Target, the minor tail protein of Azospirillum baldaniorum: MEGLLPNPYPNIPATPRSTVSAAPRLKFLEYGDGYQQVARDGINALDREMTLVHEYLDSVVAGTLRAFLTANYGQVVTCPTVGDNITRNWLLREWSEQFDGNTSFQFQVKLIETH

Starting nanobody, numbered sequentially along the chain: QVQLVETGGGSVQAGDSLTLSCAASERIFGNNISGWYRQVPGKEREPVAALAGPDGITNYADSVEGRFTISRDNAKNTMYLRMSSLKPEDTAVYYCAAYRRITPYDGTIYWGQGTQVTVSS

Folding the sequences together gives this model.
Amino acid sequence: MEGLLPNPYPNIPATPRSTVSAAPRLKFLEYGDGYQQVARDGINALDREMTLVHEYLDSVVAGTLRAFLTANYGQVVTCPTVGDNITRNWLLREWSEQFDGNTSFQFQVKLIETH
Amino acid sequence: QVQLVETGGGSVQAGDSLTLSCAASERIFGNNISGWYRQVPGKEREPVAALAGPDGITNYADSVEGRFTISRDNAKNTMYLRMSSLKPEDTAVYYCAAYRRITPYDGTIYWGQGTQVTVSS
């Protein structure tokens, strides 16, 4: 896949309703004497999901974001993570739009971390 | 603070072309969504065109699609609006705008001071 670089997610500020969650992958190792140990399941055992919420976008900005999402769904994009601002690789999984009847748009964009 | 300054406005005849420029005091047009808006006195400011990302995704208002072209030159910190086939209804004050994001939550929209475009029939 030489020559395919992830596109950066457009720099639109997200609202505080944006979230990130993390799900560590863990192993539980049981021994014959009932003793358990807990270990990480692999090298990159922390997977994140992020939901970006954008509000009050005008029609041209919303159209631009929609064009980006349509071109990149199911592909890897780069985006800073809400909270820690560390840029990571994400799979652009899905989004929803809402038009509230006063020329403004809301988007919710779901991203799953890739390694 | 980022300052945006529009130039290139003026009075022209219907059917003419103009190119507006928006110069930024620092690098802002790379991966930020930026664009052009216009306002006719007594009406709300309306979106005209926007541009985002390194691959240059663009979007236009229906009223200007096919006649206006937004572009940028990141080395010069400048965004452009090439307006062709101008009509009297394109008469307005044109503003450039850009989002600046400091963190995913924290950002602002910077606006220029505006440049007048007047199209006579």

The site includes a proline-rich target loop from Pro8 to Ser18, a helix carrying Val60, Val61, Thr64 and Phe68, and a stretch around Pro80 and Val82. All structures and binding effects here come from prediction, and none is measured. Each trial modifies the parent, the best design so far.

Trial 1 is D55S+Y105L. According to the prediction, it binds far better than the parent. In CDR2, Ser55 gives up the aspartate's hydrogen bond to target Asn7 and only grazes Phe68. In CDR3, Leu105 loses the tyrosine's hydrogen bond to target Ser18, but keeps nonpolar contact with Thr15, Pro16 and Val82 and adds Ala14. Neither swap can be credited alone, and both carry forward.

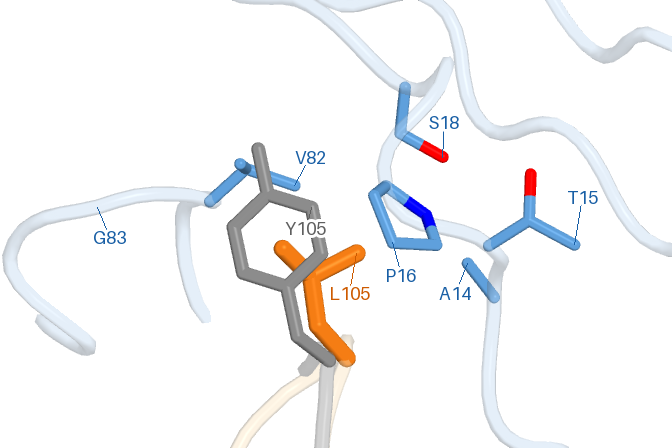
Y105L beside target Ala14, Thr15, Pro16, Ser18 and Val82, with the old side chain gray, the new one orange and the target blue. Only one of the repeated predictions is pictured each time, with dashes for its possible hydrogen bonds; the text counts only contacts that most of the models share.

Trial 2, I33F+I57R, is predicted to be a far weaker binder, with no reliable pose. In the parent, Ile33 of CDR1 sits against target Ile12, Val61 and Thr64, while Ile57 of CDR2 covers Thr64, Ala67 and Phe68. Either a bulky ring or a charge could disrupt these largely nonpolar contacts.

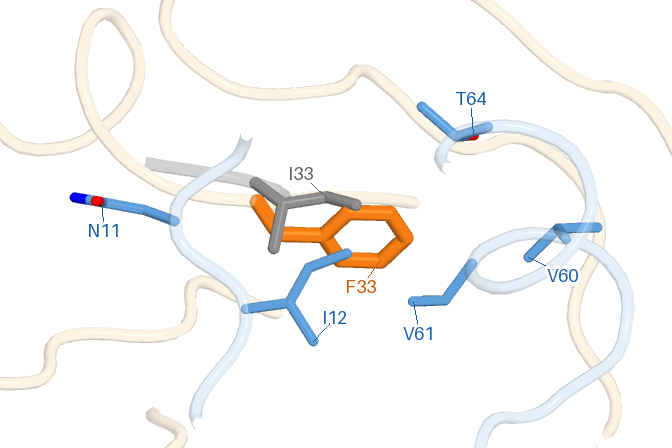
I33F laid onto the parent's pose, near target Ile12, Val61 and Thr64.

Trial 3, A50V+L105R, is expected to bind far less strongly, and the model cannot place it with confidence. Valine adds bulk where Ala50 of CDR2 meets target Val60 and Val61, and arginine brings charge to the leucine's spot by target Pro16 and Val82. Either could be responsible.

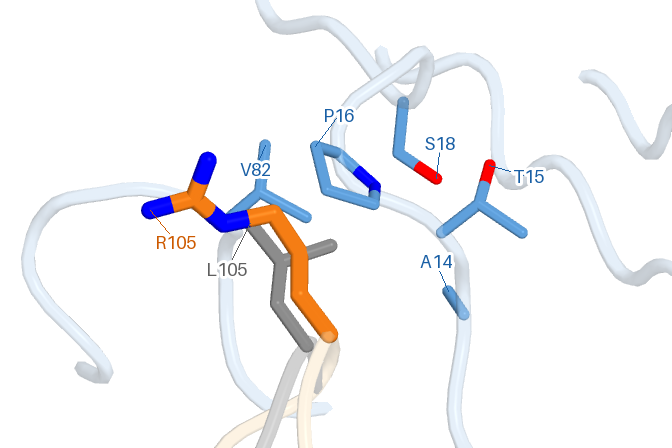
L105R beside target Ala14, Thr15, Pro16 and Val82.

In trial 4, N31L+I33N renders the binder far less potent in the prediction, leaving its placement uncertain. Asn31 of CDR1 makes only a backbone hydrogen bond to target Asn11. The likelier problem is a polar Asn33 facing target Ile12 and Val61, though the pair does not establish this.

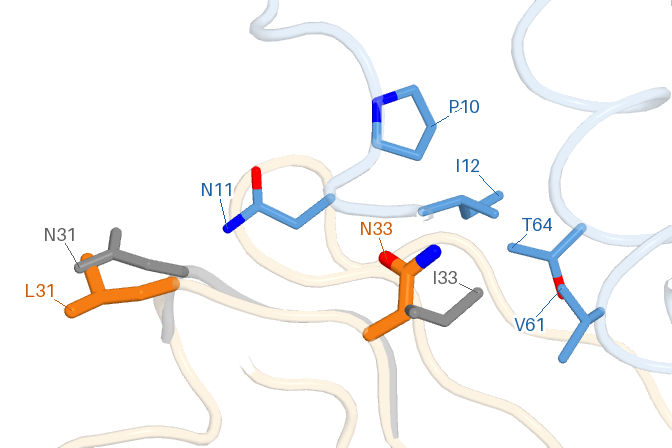
N31L+I33N laid onto the parent's pose, near target Asn11, Ile12 and Val61.

Trial 5 assesses N31T, and the modelled binder performs about like the parent. Thr31 keeps the backbone hydrogen bond to target Asn11, which presumably does not need an asparagine side chain. The swap is not kept.

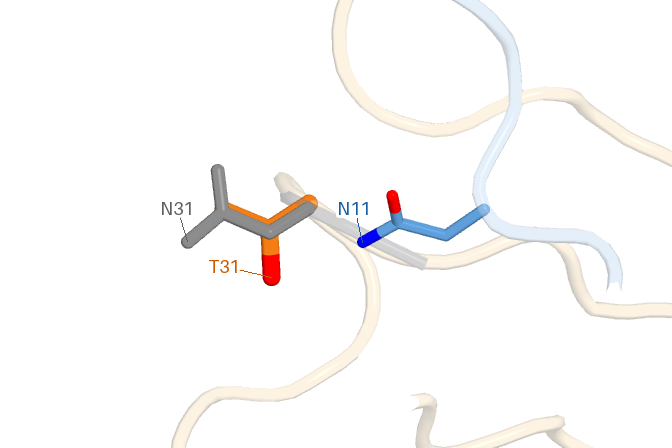
N31T beside target Asn11.

In trial 6, with A50S, predicted recognition of the target is poorer. Ser50 gains hydrogen bonds to target Thr64 and the Val60 backbone, but loses the alanine's contact with Val61. The bonds may not repay the cost of taking a hydroxyl out of water.

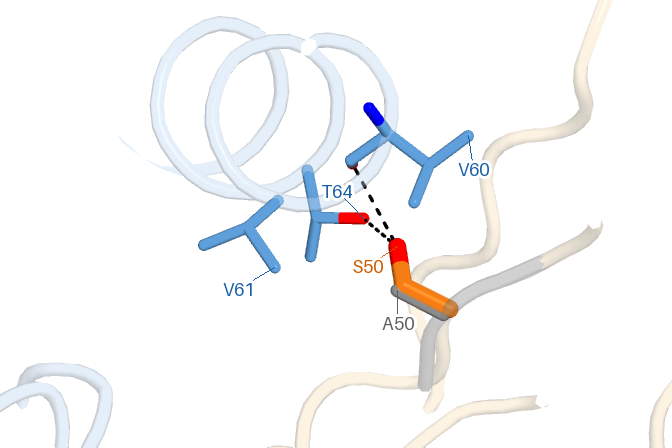
A50S beside target Val60, Val61 and Thr64.

Trial 7 is I33P, which the prediction has binding far worse, without a dependable pose. Proline has less reach toward target Ile12, Val61 and Thr64, lacks a backbone NH and constrains the loop. Any of these could explain the loss.

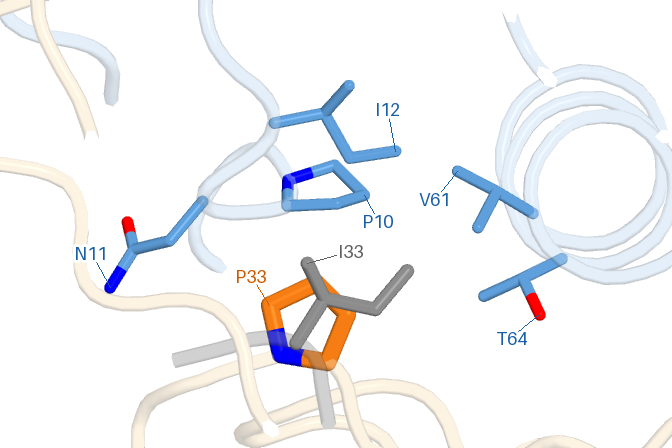
I33P near target Asn11, Ile12, Val61 and Thr64.

Trial 8, I57V, is a weaker binder in the model. One carbon shorter, Val57 still touches target Thr64 but no longer reaches Ala67 or Phe68. Side-chain length appears to matter on this part of the helix.

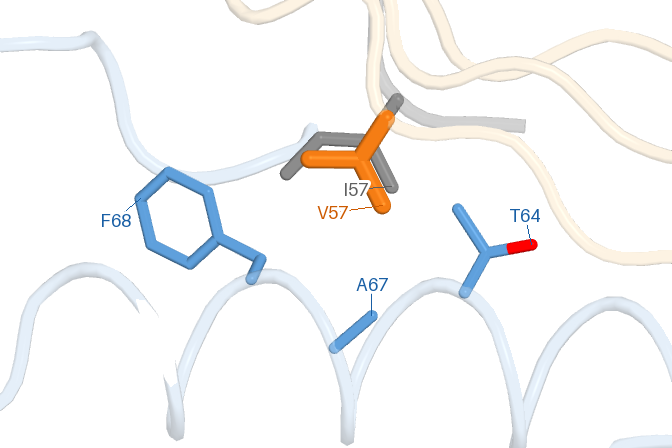
I57V beside target Thr64, Ala67 and Phe68.

Trial 9, A50V alone, is expected to bind less strongly. Val50 trades target Val61 for Thr64. Binder Asn59 gains a hydrogen bond to the target Val60 backbone, but binder Ile33 loses Val61 and Ile57 loses Thr64, suggesting that the extra bulk displaces the helix. The drop is smaller than in trial 3, so Arg105 probably contributed there.

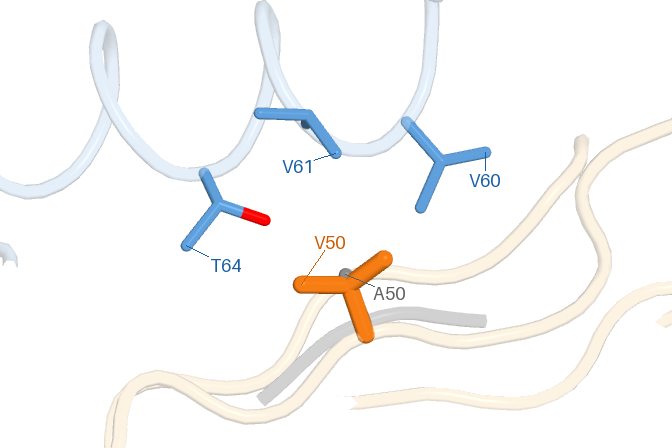
A50V beside target Val60, Val61 and Thr64.

In trial 10, A50W+R101S makes the binder far less potent by prediction, and no trustworthy complex emerges. Tryptophan probably crowds target Val60 and Val61, while serine removes the CDR3 arginine that hydrogen-bonds to and rests against target Asn11. The two effects cannot be separated.

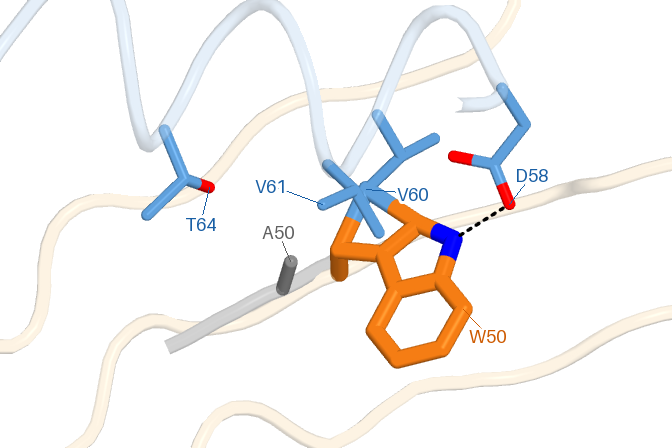
A50W near target Asp58, Val60, Val61 and Thr64.

Trial 11 assesses L105N, which underperforms the parent in the model. Asn105 only brushes target Ala14 and Pro16, and binder Thr103 comes away from target Asn85. A new hydrogen bond from binder Arg101 to the target Ile12 backbone apparently does not replace the leucine's nonpolar packing.

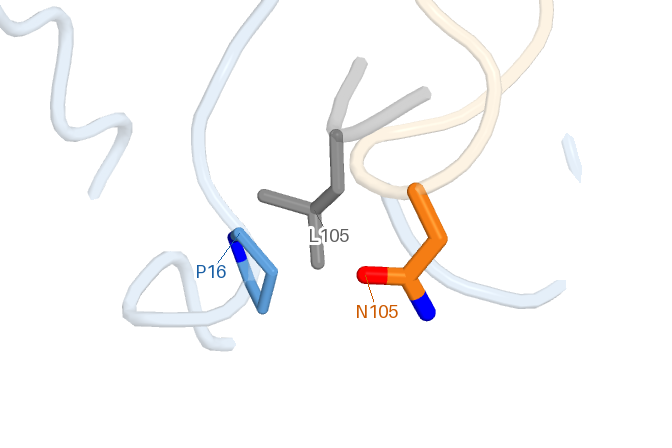
L105N beside target Pro16, with the parent laid onto the new pose.

In trial 12, with I33Y, computed recognition is far poorer and the pose is unresolved. The space between target Ile12 and the helix probably cannot take an aromatic ring, which would also fit the phenylalanine in trial 2.

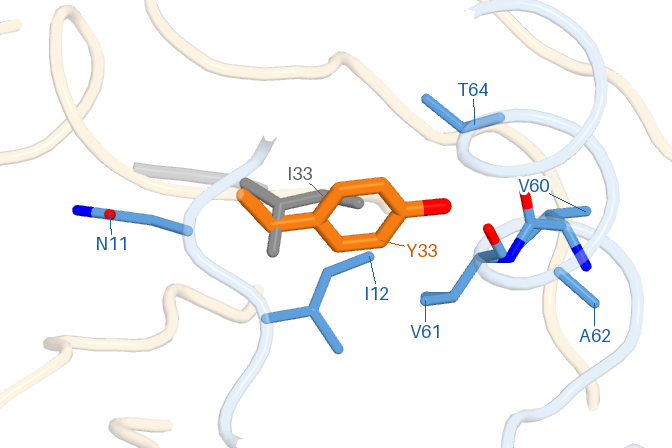
I33Y laid onto the parent's pose, near target Ile12, Val61 and Thr64.

Trial 13 is L105F, predicted to bind worse than the parent. Phe105 keeps target Thr15, Pro16 and Val82 and exchanges Ala14 for Ser18, much like the original tyrosine. Binder Ala50 also loses target Val61. The ring may shift the fit, but these modest changes do not fully explain the result.

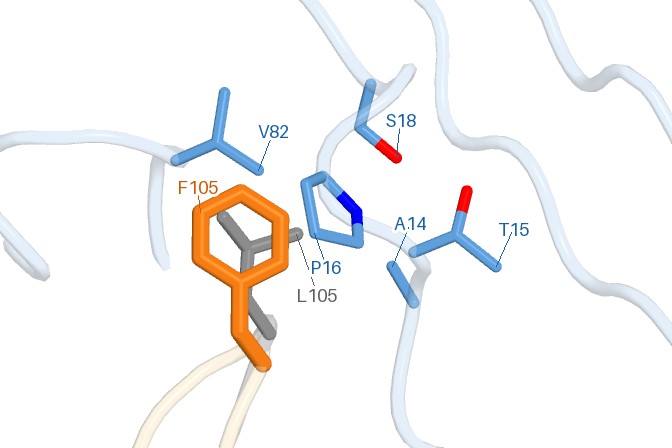
L105F beside target Ala14, Thr15, Pro16, Ser18 and Val82.

Trial 14, A52L, is predicted to be a far stronger binder. The CDR2 alanine scarcely reaches target Thr64, whereas leucine lies against Pro10, Ile12 and Thr64, apparently filling a nonpolar gap between loop and helix. Binder Tyr99 gains contact with target Asn11, although binder Ile33 loses Thr64. This variant becomes the parent.

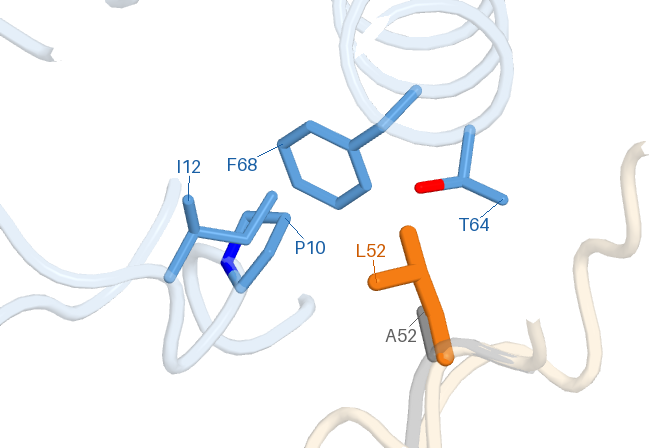
A52L among target Pro10, Ile12, Thr64 and Phe68.

Trial 15, P54A+P104L, is predicted to bind more strongly. In CDR3, Leu104 loses the proline's backbone hydrogen bond with target Ala14. It keeps target Pro80 and Val82, extends to Met50, Leu52 and Thr81, and makes a backbone hydrogen bond to Asn85. Binder Ile33 gains a backbone bond with target Asn11, while Leu105 leaves target Thr15, Pro16 and Val82. In CDR2, Ala54 largely releases target Pro8. The broader hydrophobic contact at 104 is a plausible cause, but it is not tested alone. Both swaps carry forward.

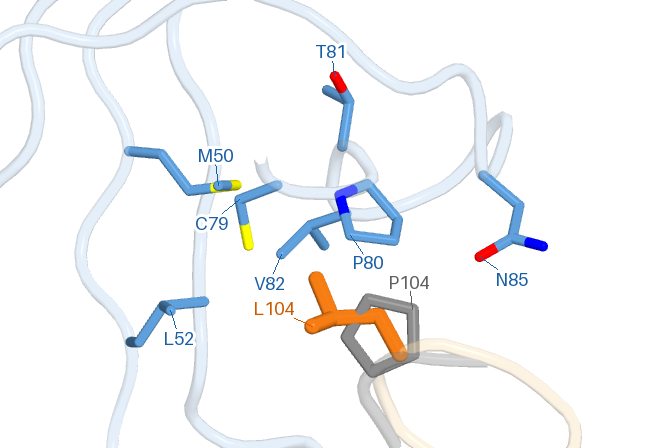
P104L among target Met50, Leu52, Pro80, Thr81, Val82 and Asn85.

In trial 16, N32K+Y99W lowers the predicted potency. Lys32 in CDR1 still touches target Asn11 but lacks the asparagine's hydrogen bond. Trp99 in CDR3 exchanges the tyrosine's packing along target Asn11, Ile12 and Pro13 for Val61 and a backbone bond to Asn11. Binder Arg101 also loses its hydrogen bond to Asn11. New backbone bonds form nearby, but the rearranged network seems to suit the loop less well.

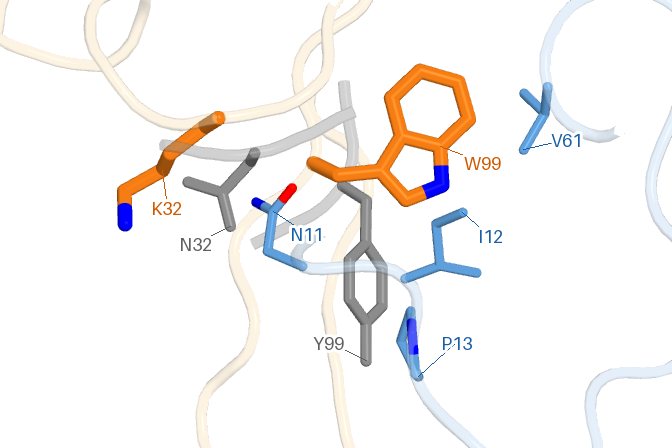
N32K+Y99W beside target Asn11, Ile12, Pro13 and Val61.

Trial 17 assesses I33L+I57S, and the modelled binder falls short of the parent. Leu33 retains only target Val61, losing Ile12, Thr64 and the backbone bond with Asn11. Ser57 loses target Ala67 and Phe68 and just skims Thr64. The shortening at 57 echoes trial 8, so the cost of Leu33 itself remains uncertain.

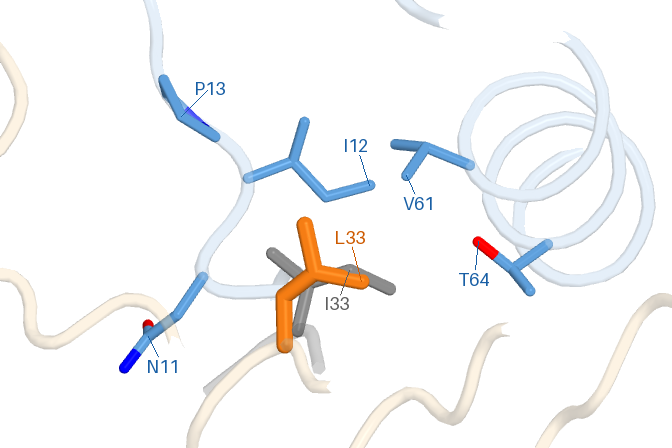
I33L beside target Asn11, Ile12, Val61 and Thr64.

In trial 18, with L52K+Y99R, predicted recognition is far poorer, and no convincing pose is found. In the parent, binder Leu52 now rests on target Pro10 and Phe68, and Tyr99 covers Asn11 to Pro13. Both swaps put positive charge against an uncharged surface, and either could be costly.

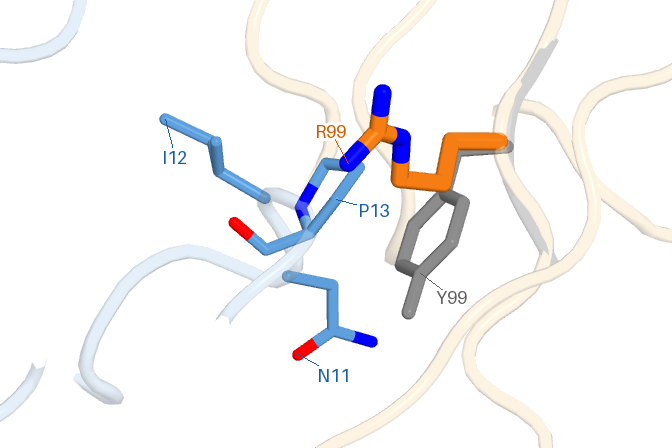
Y99R laid onto the parent's pose, near target Asn11, Ile12 and Pro13.

The best design is that of trial 15, carrying A52L+P54A+D55S+P104L+Y105L. It has a confidently modelled interface and is predicted to bind far better than the start.

Final sequence: QVQLVETGGGSVQAGDSLTLSCAASERIFGNNISGWYRQVPGKEREPVAALLGASGITNYADSVEGRFTISRDNAKNTMYLRMSSLKPEDTAVYYCAAYRRITLLDGTIYWGQGTQVTVSS

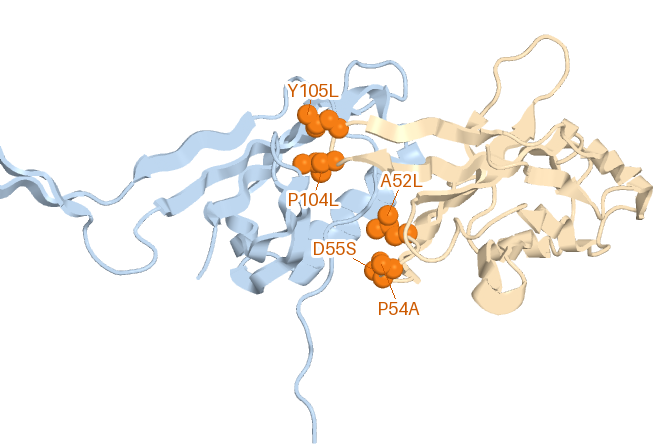
The final complex, with the target pale blue, the binder pale orange and the side chains that differ from the start as orange spheres.

Against this target, the predictions favor nonpolar side chains of closely matched size. On the binder, that means Ile33 between target Ile12 and Val61, a small Ala50 against Val60 and Val61, Leu52 by Pro10 and Phe68, and Ile57 reaching Ala67 and Phe68. In CDR3 they favor Leu104 over the target's Met50, Leu52 and Pro80 patch, though only as part of a pair. Leucine also beats asparagine and phenylalanine at 105, as tested before 104 changed.

The modelled polar contacts center on target Asn11, held by binder Asn32, Arg101 and the Ile33 backbone, with Tyr99 alongside. Framework Tyr37 hydrogen-bonds to target Asp58, and binder Pro47 and Asn59 touch the helix, but these three are untested. Binder position 31 tolerates threonine. The predictions argue against proline or an aromatic ring at 33, added bulk or polarity at 50, and shortening 57. Every variant that adds a positive charge at this interface also fares worse, although each includes a second swap.